The target is a type II toxin-antitoxin system RelE/ParE family toxin from Myxococcota, possibly a single domain of it.

Target sequence: MKKPLRVDAEAEDEIARAIDRYEHEREGLGAEFWDELKTAMRTLEAPGPECGPVIGLPRELGVRRKLLIRFPYAIVFVEGDTFVRVISVMHGHRRPAYWNRRL

Starting nanobody, numbered sequentially along the chain: EVQLVESGGGLVQAGGSLRLSCAASGSISSAIISGWYRQAPGKQRVVVASIRKNGVTNYSNSVKGRFTISRDNAKNTVYLQMNSLKPEDTAVYYCWLYYANLSAYWGQGTQVTVSS

The predicted pose of the binder on its target:
């Protein structure tokens, strides 16, 4: 039932950039971000209904998101037959006020 | 599982140089970010340098211009070249790697002591 994750190169860079920014902002904060991200990404091995679609994309593309709680980031992914593809780890995808920054 | 072993620490006079090495027991080519932090006795750990998979580096203000981080994927090693060392740089230096497969690793540290 669980599927392994495949993380796109752009998403890898986004993760690395976030870790770097937080760790230099406050010692240990990058590690806290990573811990929450790891927990959230492991849920994506069997994504539940809480992972809604990305607004502004056609639903037939199957692009969904999972929001982090403490950090203003969303994991953007597509569930394939044999693996889950992580396309982006995007800043600013929080609800409801979160969407105002994109509109 | 990846094990990290730091080396290259030691005692050096102020103004001197050291090159720290962080040898990984496995491939580092997929590590999304790596870096060094240091911890002096009784102090909080401080991140001093990081290098991303795409080669972009970042440094704390206290070491910028004096320290250079690099990584060599063929040798599975991350380096920290430390120049113009000051007594304030005295600490145990730890390397760390984060991988996209959700794993993160830290070494056991190497002591750097800078005498006046």
């Amino acid at each position: 039932m669980k599927k392994p994750l495949r993380v796109d190169a752009e998403a890898e860079d986004e993760i690395a950039r976030a870790i770097d920014r937080y760790e230099h902002e406050r010692e240990g904060l990058g590690a806290e971000f990573w811990d929450e991200l790891k927990t959230a990404m492991r849920t994506l091995e069997a994504p539940g209904p809480e992972c809604g679609p990305v607004i502004g994309l056609p639903r037939e593309l199957g692009v969904r998101r999972k929001l982090l709680i403490r950090f203003p980031y969303a994991i953007v992914f597509v569930e394939g037959d044999t693996f889950v593809r992580v396309i982006s780890v995007m800043h600013g995808h929080r609800r409801p006020a979160y969407w105002n920054r994109r509109l | 599982e990846v094990q990290l072993v730091e080396s290259g620490g030691g005692l050096v006079q102020a103004g001197g140089s050291l090159r720290l090495s962080c040898a990984a027991s496995g491939s580092i080519s997929s590590a999304i970010i790596s870096g060094w932090y240091r911890q002096a006795p009784g102090k909080q750990r401080v991140v001093v340098a990081s290098i991303r998979k795409n080669g972009v580096t970042n440094y704390s203000n206290s070491v910028k211009g004096r320290f250079t981080i690099s990584r060599d994927n063929a040798k599975n090693t991350v380096y920290l070249q430390m120049n113009s060392l000051k007594p304030e740089d005295t600490a145990v230096y730890y390397c760390w790697l984060y991988y996209a497969n959700l794993s993160a690793y830290w070494g056991q540290g190497t002591q750097v002591t800078v005498s006046s």

All structures and outcomes that follow are computed, with no experimental measurement of affinity behind them.

With the CDR3 replacement L102F, binding is expected to increase relative to the starting design. That design cannot be placed reliably on the target, whereas the variant can. Phe102 lies against the target's helical Trp34, Leu37, Lys38 and Met41, and its backbone hydrogen-bonds to Trp34. A broad ring probably covers this largely nonpolar patch better than leucine does. The variant becomes the parent, the design on which further replacements are made.

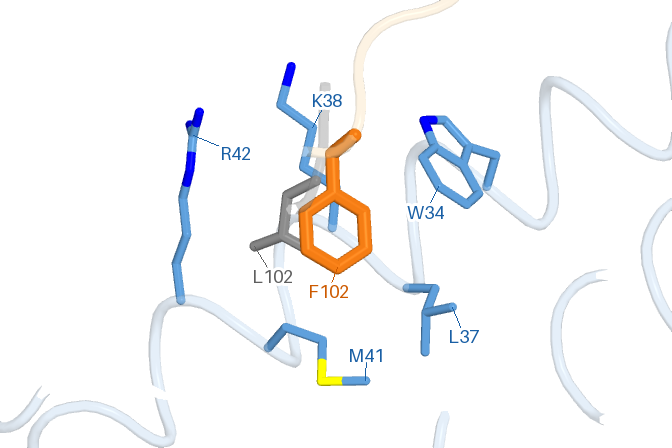
L102F beside target Trp34, Leu37, Lys38 and Met41, with the old side chain gray, the new one orange and the target's residues blue. Each close-up shows one of several predicted models, with close polar atoms joined by dashes; some don't hold up in repeat predictions, and the text doesn't count them.

For I33R, in CDR1, the prediction is a loss. The parent's Ile33 rests on the target's Ala16, Ile19 and Asp20, but the variant has no dependable binding mode. Despite the nearby acid, a long, charged side chain seems ill suited to the nonpolar part of this site, and isoleucine stays.

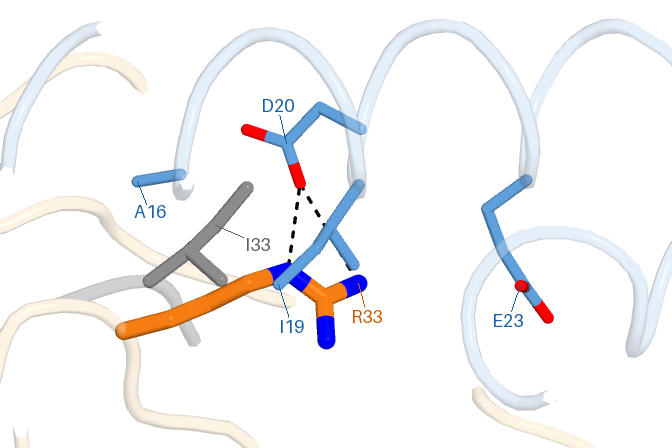
I33R with target Ala16, Ile19, Asp20 and Glu23.

The binder is next altered by R52N, in CDR2, and its modelled grip loosens greatly. Arg52 forms a salt bridge with the target's Asp13 and lies along Ala16 and Arg17, despite sharing the latter's charge. With asparagine the docking becomes uncertain, plausibly because both reach and charge are missing. The parent is kept.

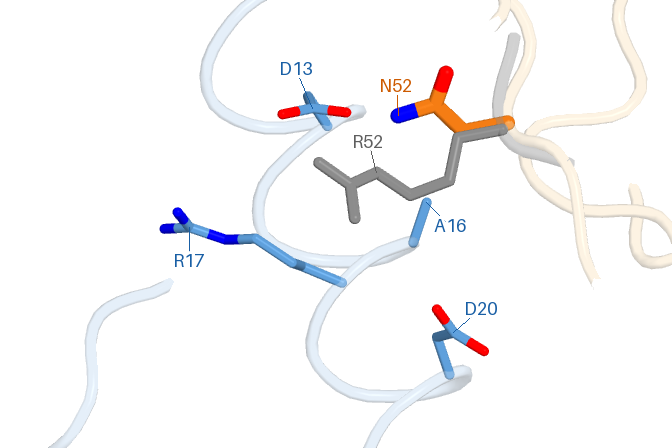
R52N laid onto the parent's pose, with target Asp13, Ala16, Arg17 and Asp20.

The pair I33M and R52H is read as a probable large loss in predicted affinity. It disturbs both the CDR1 contact with the target's Ala16, Ile19 and Asp20 and the CDR2 salt bridge to Asp13, and no reliable complex emerges. Histidine, short and mostly neutral, could account for this, but the effect of methionine cannot be separated. Neither is retained.

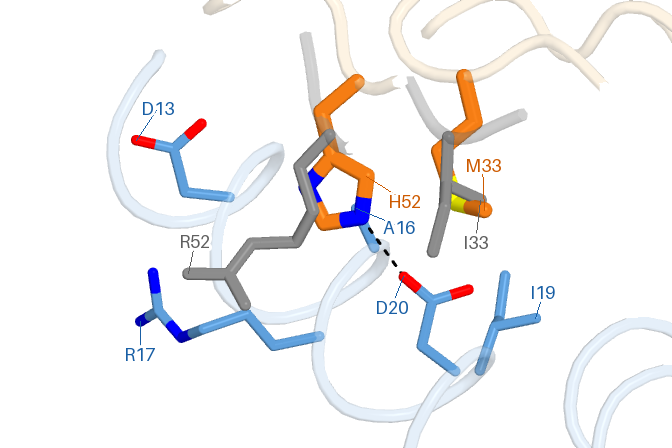
I33M and R52H with target Asp13, Ala16, Arg17, Ile19 and Asp20.

According to the prediction, Y98R with F102E makes the binder much worse at holding the target. In the parent's CDR3, Tyr98 touches the target's Ile19 and Ala31 and hydrogen-bonds to Glu23, while Phe102 covers the patch around Trp34. The variant's position on the target is unresolved. Trading two rings for charges probably sacrifices nonpolar contact, although their shares are unknown, and both rings stay.

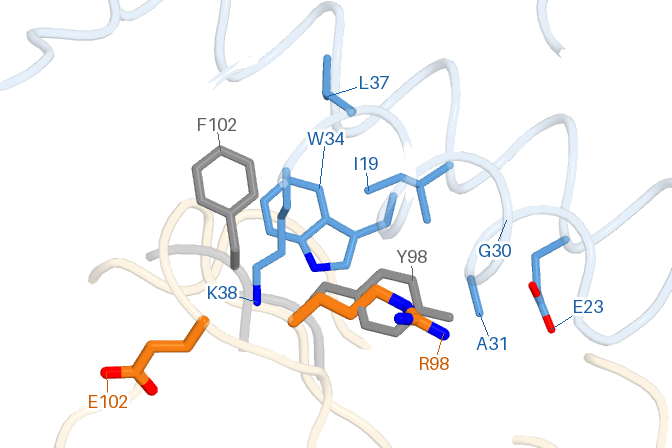
Y98R and F102E with target Ile19, Glu23, Ala31, Trp34, Leu37 and Lys38.

The combination of S50Y and A100T is predicted to be strongly unfavorable for binding. Ser50, in CDR2, hydrogen-bonds to the target's Asp20, and Ala100, in CDR3, only grazes Glu12 and Trp34. The variant finds no convincing orientation. Tyrosine may crowd a space that fits serine, but threonine could also contribute. Both are discarded.

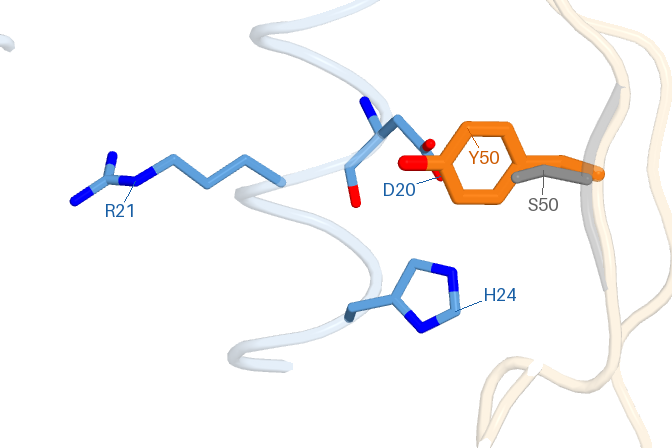
S50Y laid onto the parent's pose, with target Asp20, Arg21 and His24.

Once N58R is introduced in CDR2, binding is expected to rise above the parent's. Asn58 hydrogen-bonds to the target's Asp20 and touches His24, whereas Arg58 lies against both without that bond. The contacts alone do not explain the gain, although a positive charge near Asp20 may help. This variant becomes the parent.

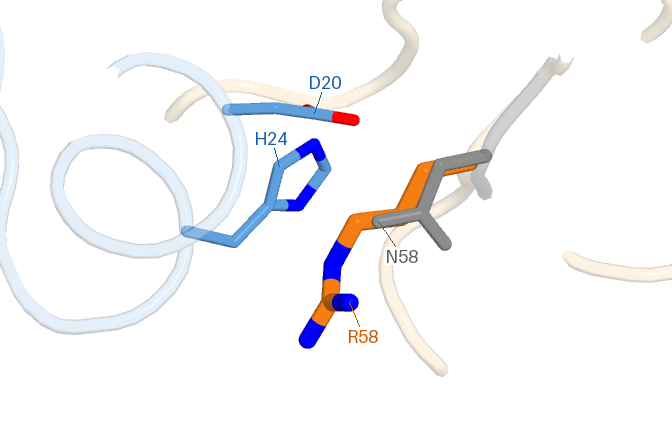
N58R with target Asp20 and His24.

For R52W, the computed verdict is a heavy loss. In this parent, Arg52 forms salt bridges with both Asp13 and Asp20 of the target. Tryptophan offers bulk without charge, and the complex is no longer well defined. Size evidently cannot substitute for charge pairing, so arginine remains.

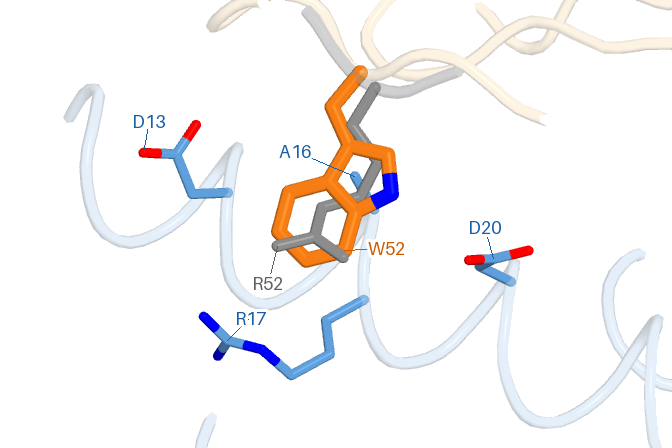
R52W with target Asp13, Ala16, Arg17 and Asp20.

Altering the binder by R52I and R58N loosens its predicted hold considerably. Ile52 keeps only the contact with the target's Ala16, while Asn58 still touches Asp20 and His24. The binder's Ile32 also leaves Ala16, and its Asn54 loses a hydrogen bond to Asp13. The missing salt bridges at position 52 are the likeliest cause, though the reversion at 58 may add to it. The parent stands.

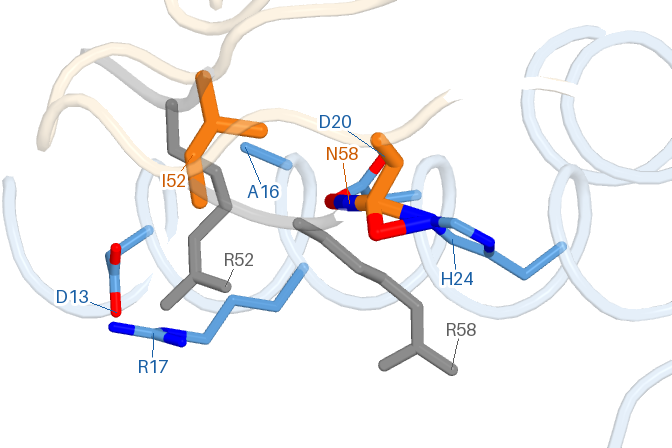
R52I and R58N with target Asp13, Ala16, Arg17, Asp20 and His24.

The likely result of A100K, in CDR3, is a gain in predicted affinity. Alanine scarcely reaches the target's Glu12, but lysine lies against it, and the binder's framework Val47 gains contact with Glu27 in a target loop. No salt bridge to Glu12 appears here, although length and positive charge plausibly suit this acidic neighbor. Lys100 is carried forward.

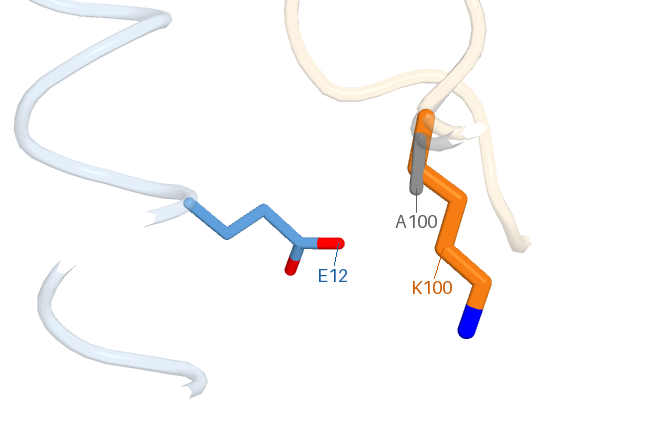
A100K with target Glu12.

The prediction for Y98V is a binder far less able to hold the target. Tyr98 touches the target's Ile19, Ala31 and Trp34 and hydrogen-bonds to Glu23 and the Ala31 backbone. Valine reaches only Trp34. The binder's Val47 also leaves Glu27, and a new salt bridge from its Arg58 to Asp20 does not compensate. The ring and hydroxyl together seem important, and tyrosine is kept.

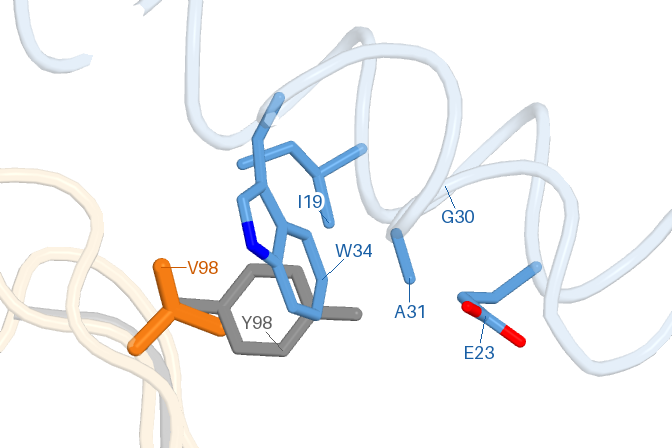
Y98V with target Ile19, Glu23, Gly30, Ala31 and Trp34.

R58L is computed to be highly unfavorable for binding. Leucine touches the target's Asp20 and His24 just as arginine does, but the binder's Val47 loses Glu27, and its Arg52 is no longer close to the like charge of Arg17. These shifts hardly explain so large a loss. Covering Asp20 with a purely nonpolar group may be costly, and Arg58 stays.

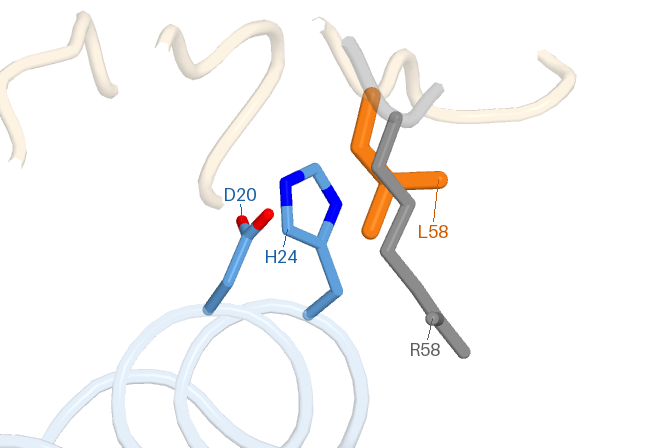
R58L with target Asp20 and His24.

With R58Y and S103P together, binding is expected to fall far below the parent's. Arg58 had rested on the target's Asp20 and His24, and Ser103, in CDR3, had just brushed Trp34. The variant cannot be positioned with confidence. A bulky ring may fit poorly at 58, or proline may distort the loop beside Phe102. Neither is adopted.

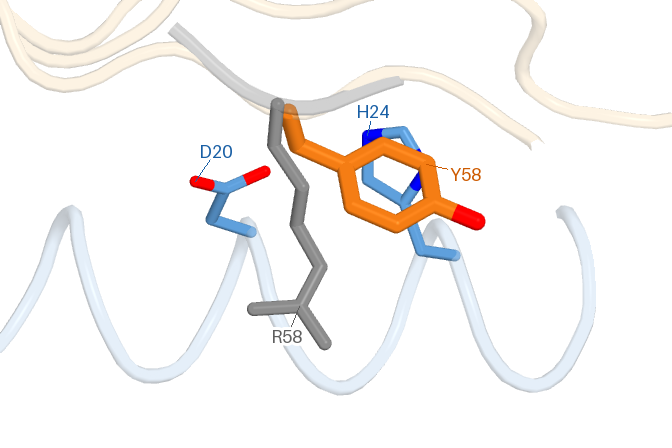
R58Y laid onto the parent's pose, with target Asp20 and His24.

For I33L with N101D, the computed verdict is a gain. Leu33 keeps the target's Ile19 and Asp20 but gives up Ala16, and position 101, in CDR3, has no persistent target contact with either side chain. The binder's Ile32 also loses Ile15, and its Arg52 loses the salt bridge to Asp20. The contacts therefore do not explain the improvement, and neither replacement can be credited alone. Both enter the parent.

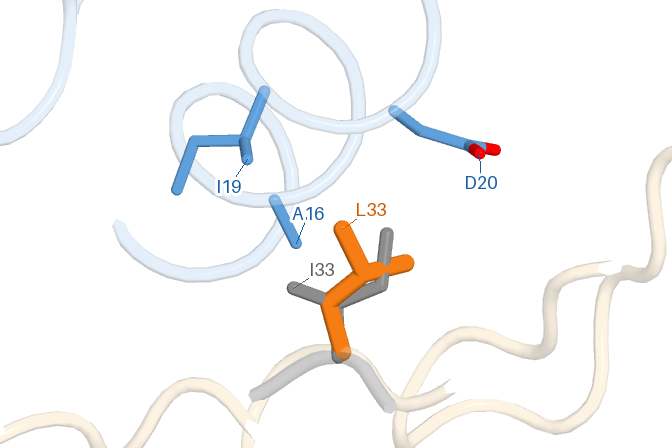
I33L with target Ala16, Ile19 and Asp20.

The binder is then altered by A31V and F102W, and its modelled grip tightens. Its position 31, in CDR1, makes no lasting contact before or after. Trp102 covers the target's Trp34, Leu37, Lys38 and Met41, as phenylalanine did, though without the backbone hydrogen bond. Salt bridges appear from the binder's Arg58 to Asp20 and from its Lys100 to Glu12. The larger ring may seat the binder better, but its effect is not isolated from that of valine. Both are carried forward.

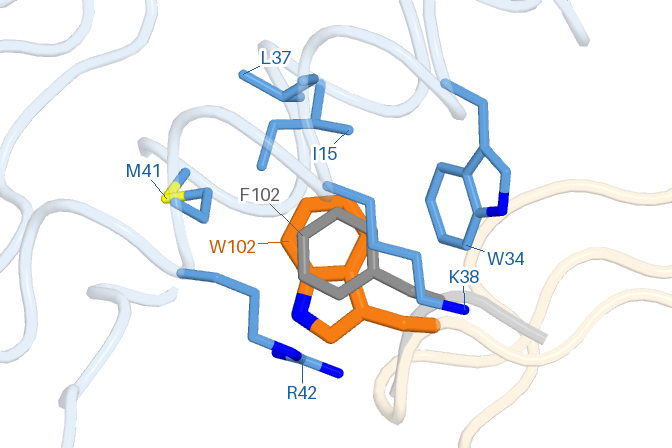
F102W with target Ile15, Trp34, Leu37, Lys38, Met41 and Arg42.

The CDR3 pair Y98L and Y99M probably brings a large loss in predicted affinity. Leu98 still touches the target's Ile19 and Trp34 but cannot hydrogen-bond to the Ala31 backbone, and Met99 loses tyrosine's faint contact with Trp34. The binder's Lys53 and Lys100 both lose their salt bridges to Glu12, and its Val47 leaves Glu27. This resembles the result of Y98V, although Met99 may contribute. Both tyrosines are retained.

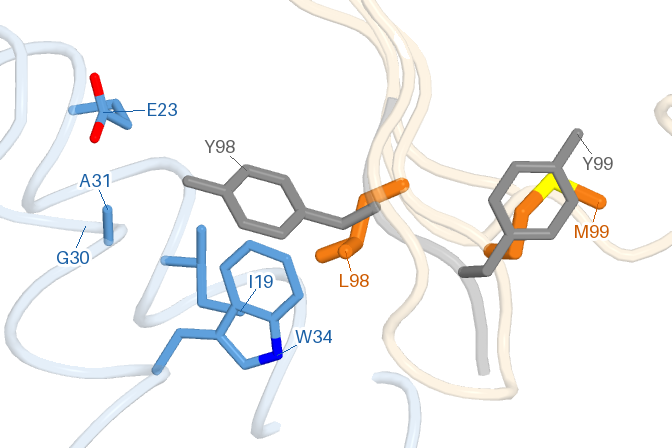
Y98L and Y99M with target Ile19, Glu23, Gly30, Ala31 and Trp34.

According to the prediction, N54R in CDR2 leaves the binder about equally able to hold the target. Asn54 hydrogen-bonds to the target's Asp13. Arginine instead lies against Asp13, forms a salt bridge with Glu10 and hydrogen-bonds to the Ala9 backbone. The cost of desolvating and ordering a flexible side chain may offset these additions. The parent is unchanged.

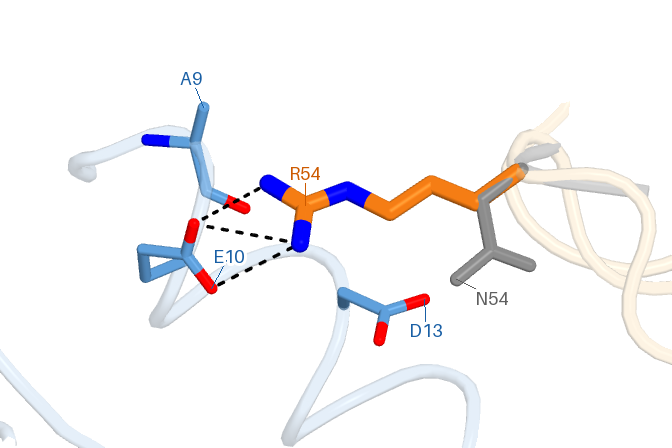
N54R with target Ala9, Glu10 and Asp13.

Together, L33I and R58N are predicted to be roughly neutral for binding. Ile33 regains the target's Ala16, and Asn58 replaces the salt bridge to Asp20 with a hydrogen bond while still touching His24. The binder's Arg52 resumes its own salt bridge to Asp20, which may compensate. The parent is kept.

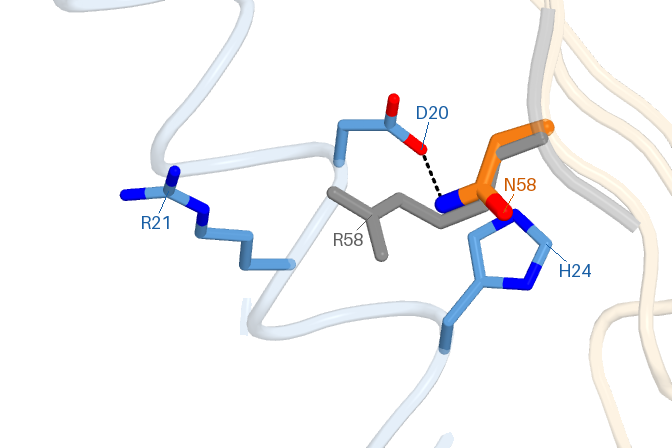
R58N with target Asp20, Arg21 and His24.

Once I32Y is made in CDR1, binding is expected to drop sharply relative to the parent. Ile32 fits against the target's Glu12, Ala16 and Trp34. Tyrosine keeps Glu12 and reaches Ile15 but loses the other two, and the binder's Lys53 loses its salt bridge to Glu12. The ring is probably too large for this site, and isoleucine stays.

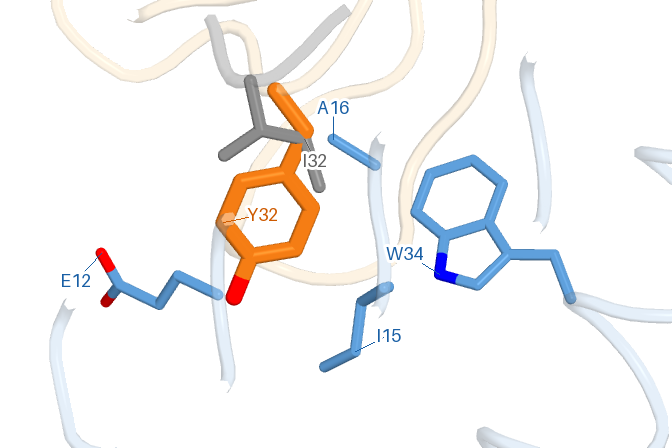
I32Y with target Glu12, Ile15, Ala16 and Trp34.

The best design overall carries A31V, I33L, N58R, A100K, N101D and L102W relative to the start. It is predicted to bind far better than the starting nanobody, through a confidently modelled interface.

Its sequence is: EVQLVESGGGLVQAGGSLRLSCAASGSISSVILSGWYRQAPGKQRVVVASIRKNGVTRYSNSVKGRFTISRDNAKNTVYLQMNSLKPEDTAVYYCWLYYKDWSAYWGQGTQVTVSS

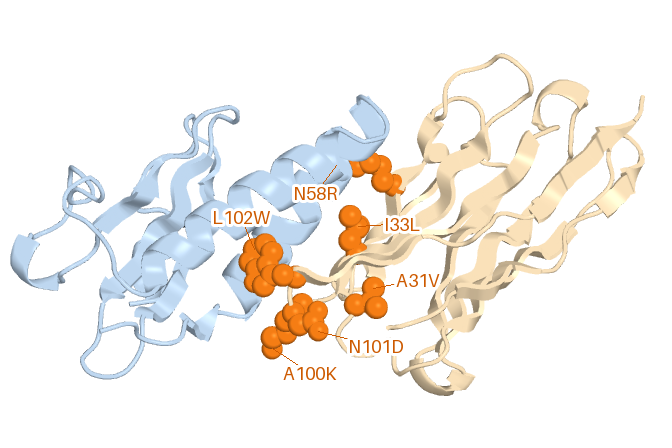
The whole final complex, with the target pale blue, the binder pale orange and the side chains that differ from the start as orange spheres.

The predictions favor a binder that covers this target's nonpolar helical surface and complements the acids beside it. Position 102 is best served by a large aromatic side chain over the target's Trp34, Leu37, Lys38 and Met41. Position 98 calls for tyrosine, which spans Ile19 and Trp34 and hydrogen-bonds to the target's Ala31 backbone. Compact aliphatic residues suit CDR1, with isoleucine at 32 and leucine or isoleucine at 33.

Facing the target's acids, the predictions favor arginine at binder position 52 for Asp13 and lysine at 100 for Glu12, which Lys53 also engages. Position 58, beside Asp20 and His24, prefers arginine, though asparagine serves in a suitable background, and position 54 accepts either. The binder's Ser50 hydrogen-bonds to Asp20 and His24, while its Tyr37, Arg45, Val47 and Trp96, never varied, complete the interface around Glu23 and Glu27.

The changes to avoid, on these predictions, are removing Arg52 or Tyr98 and placing tyrosine at 32, arginine at 33 or leucine at 58. Acid at 102, tyrosine at 50 or 58 and proline at 103 are also suspect, although each was tried only alongside another replacement.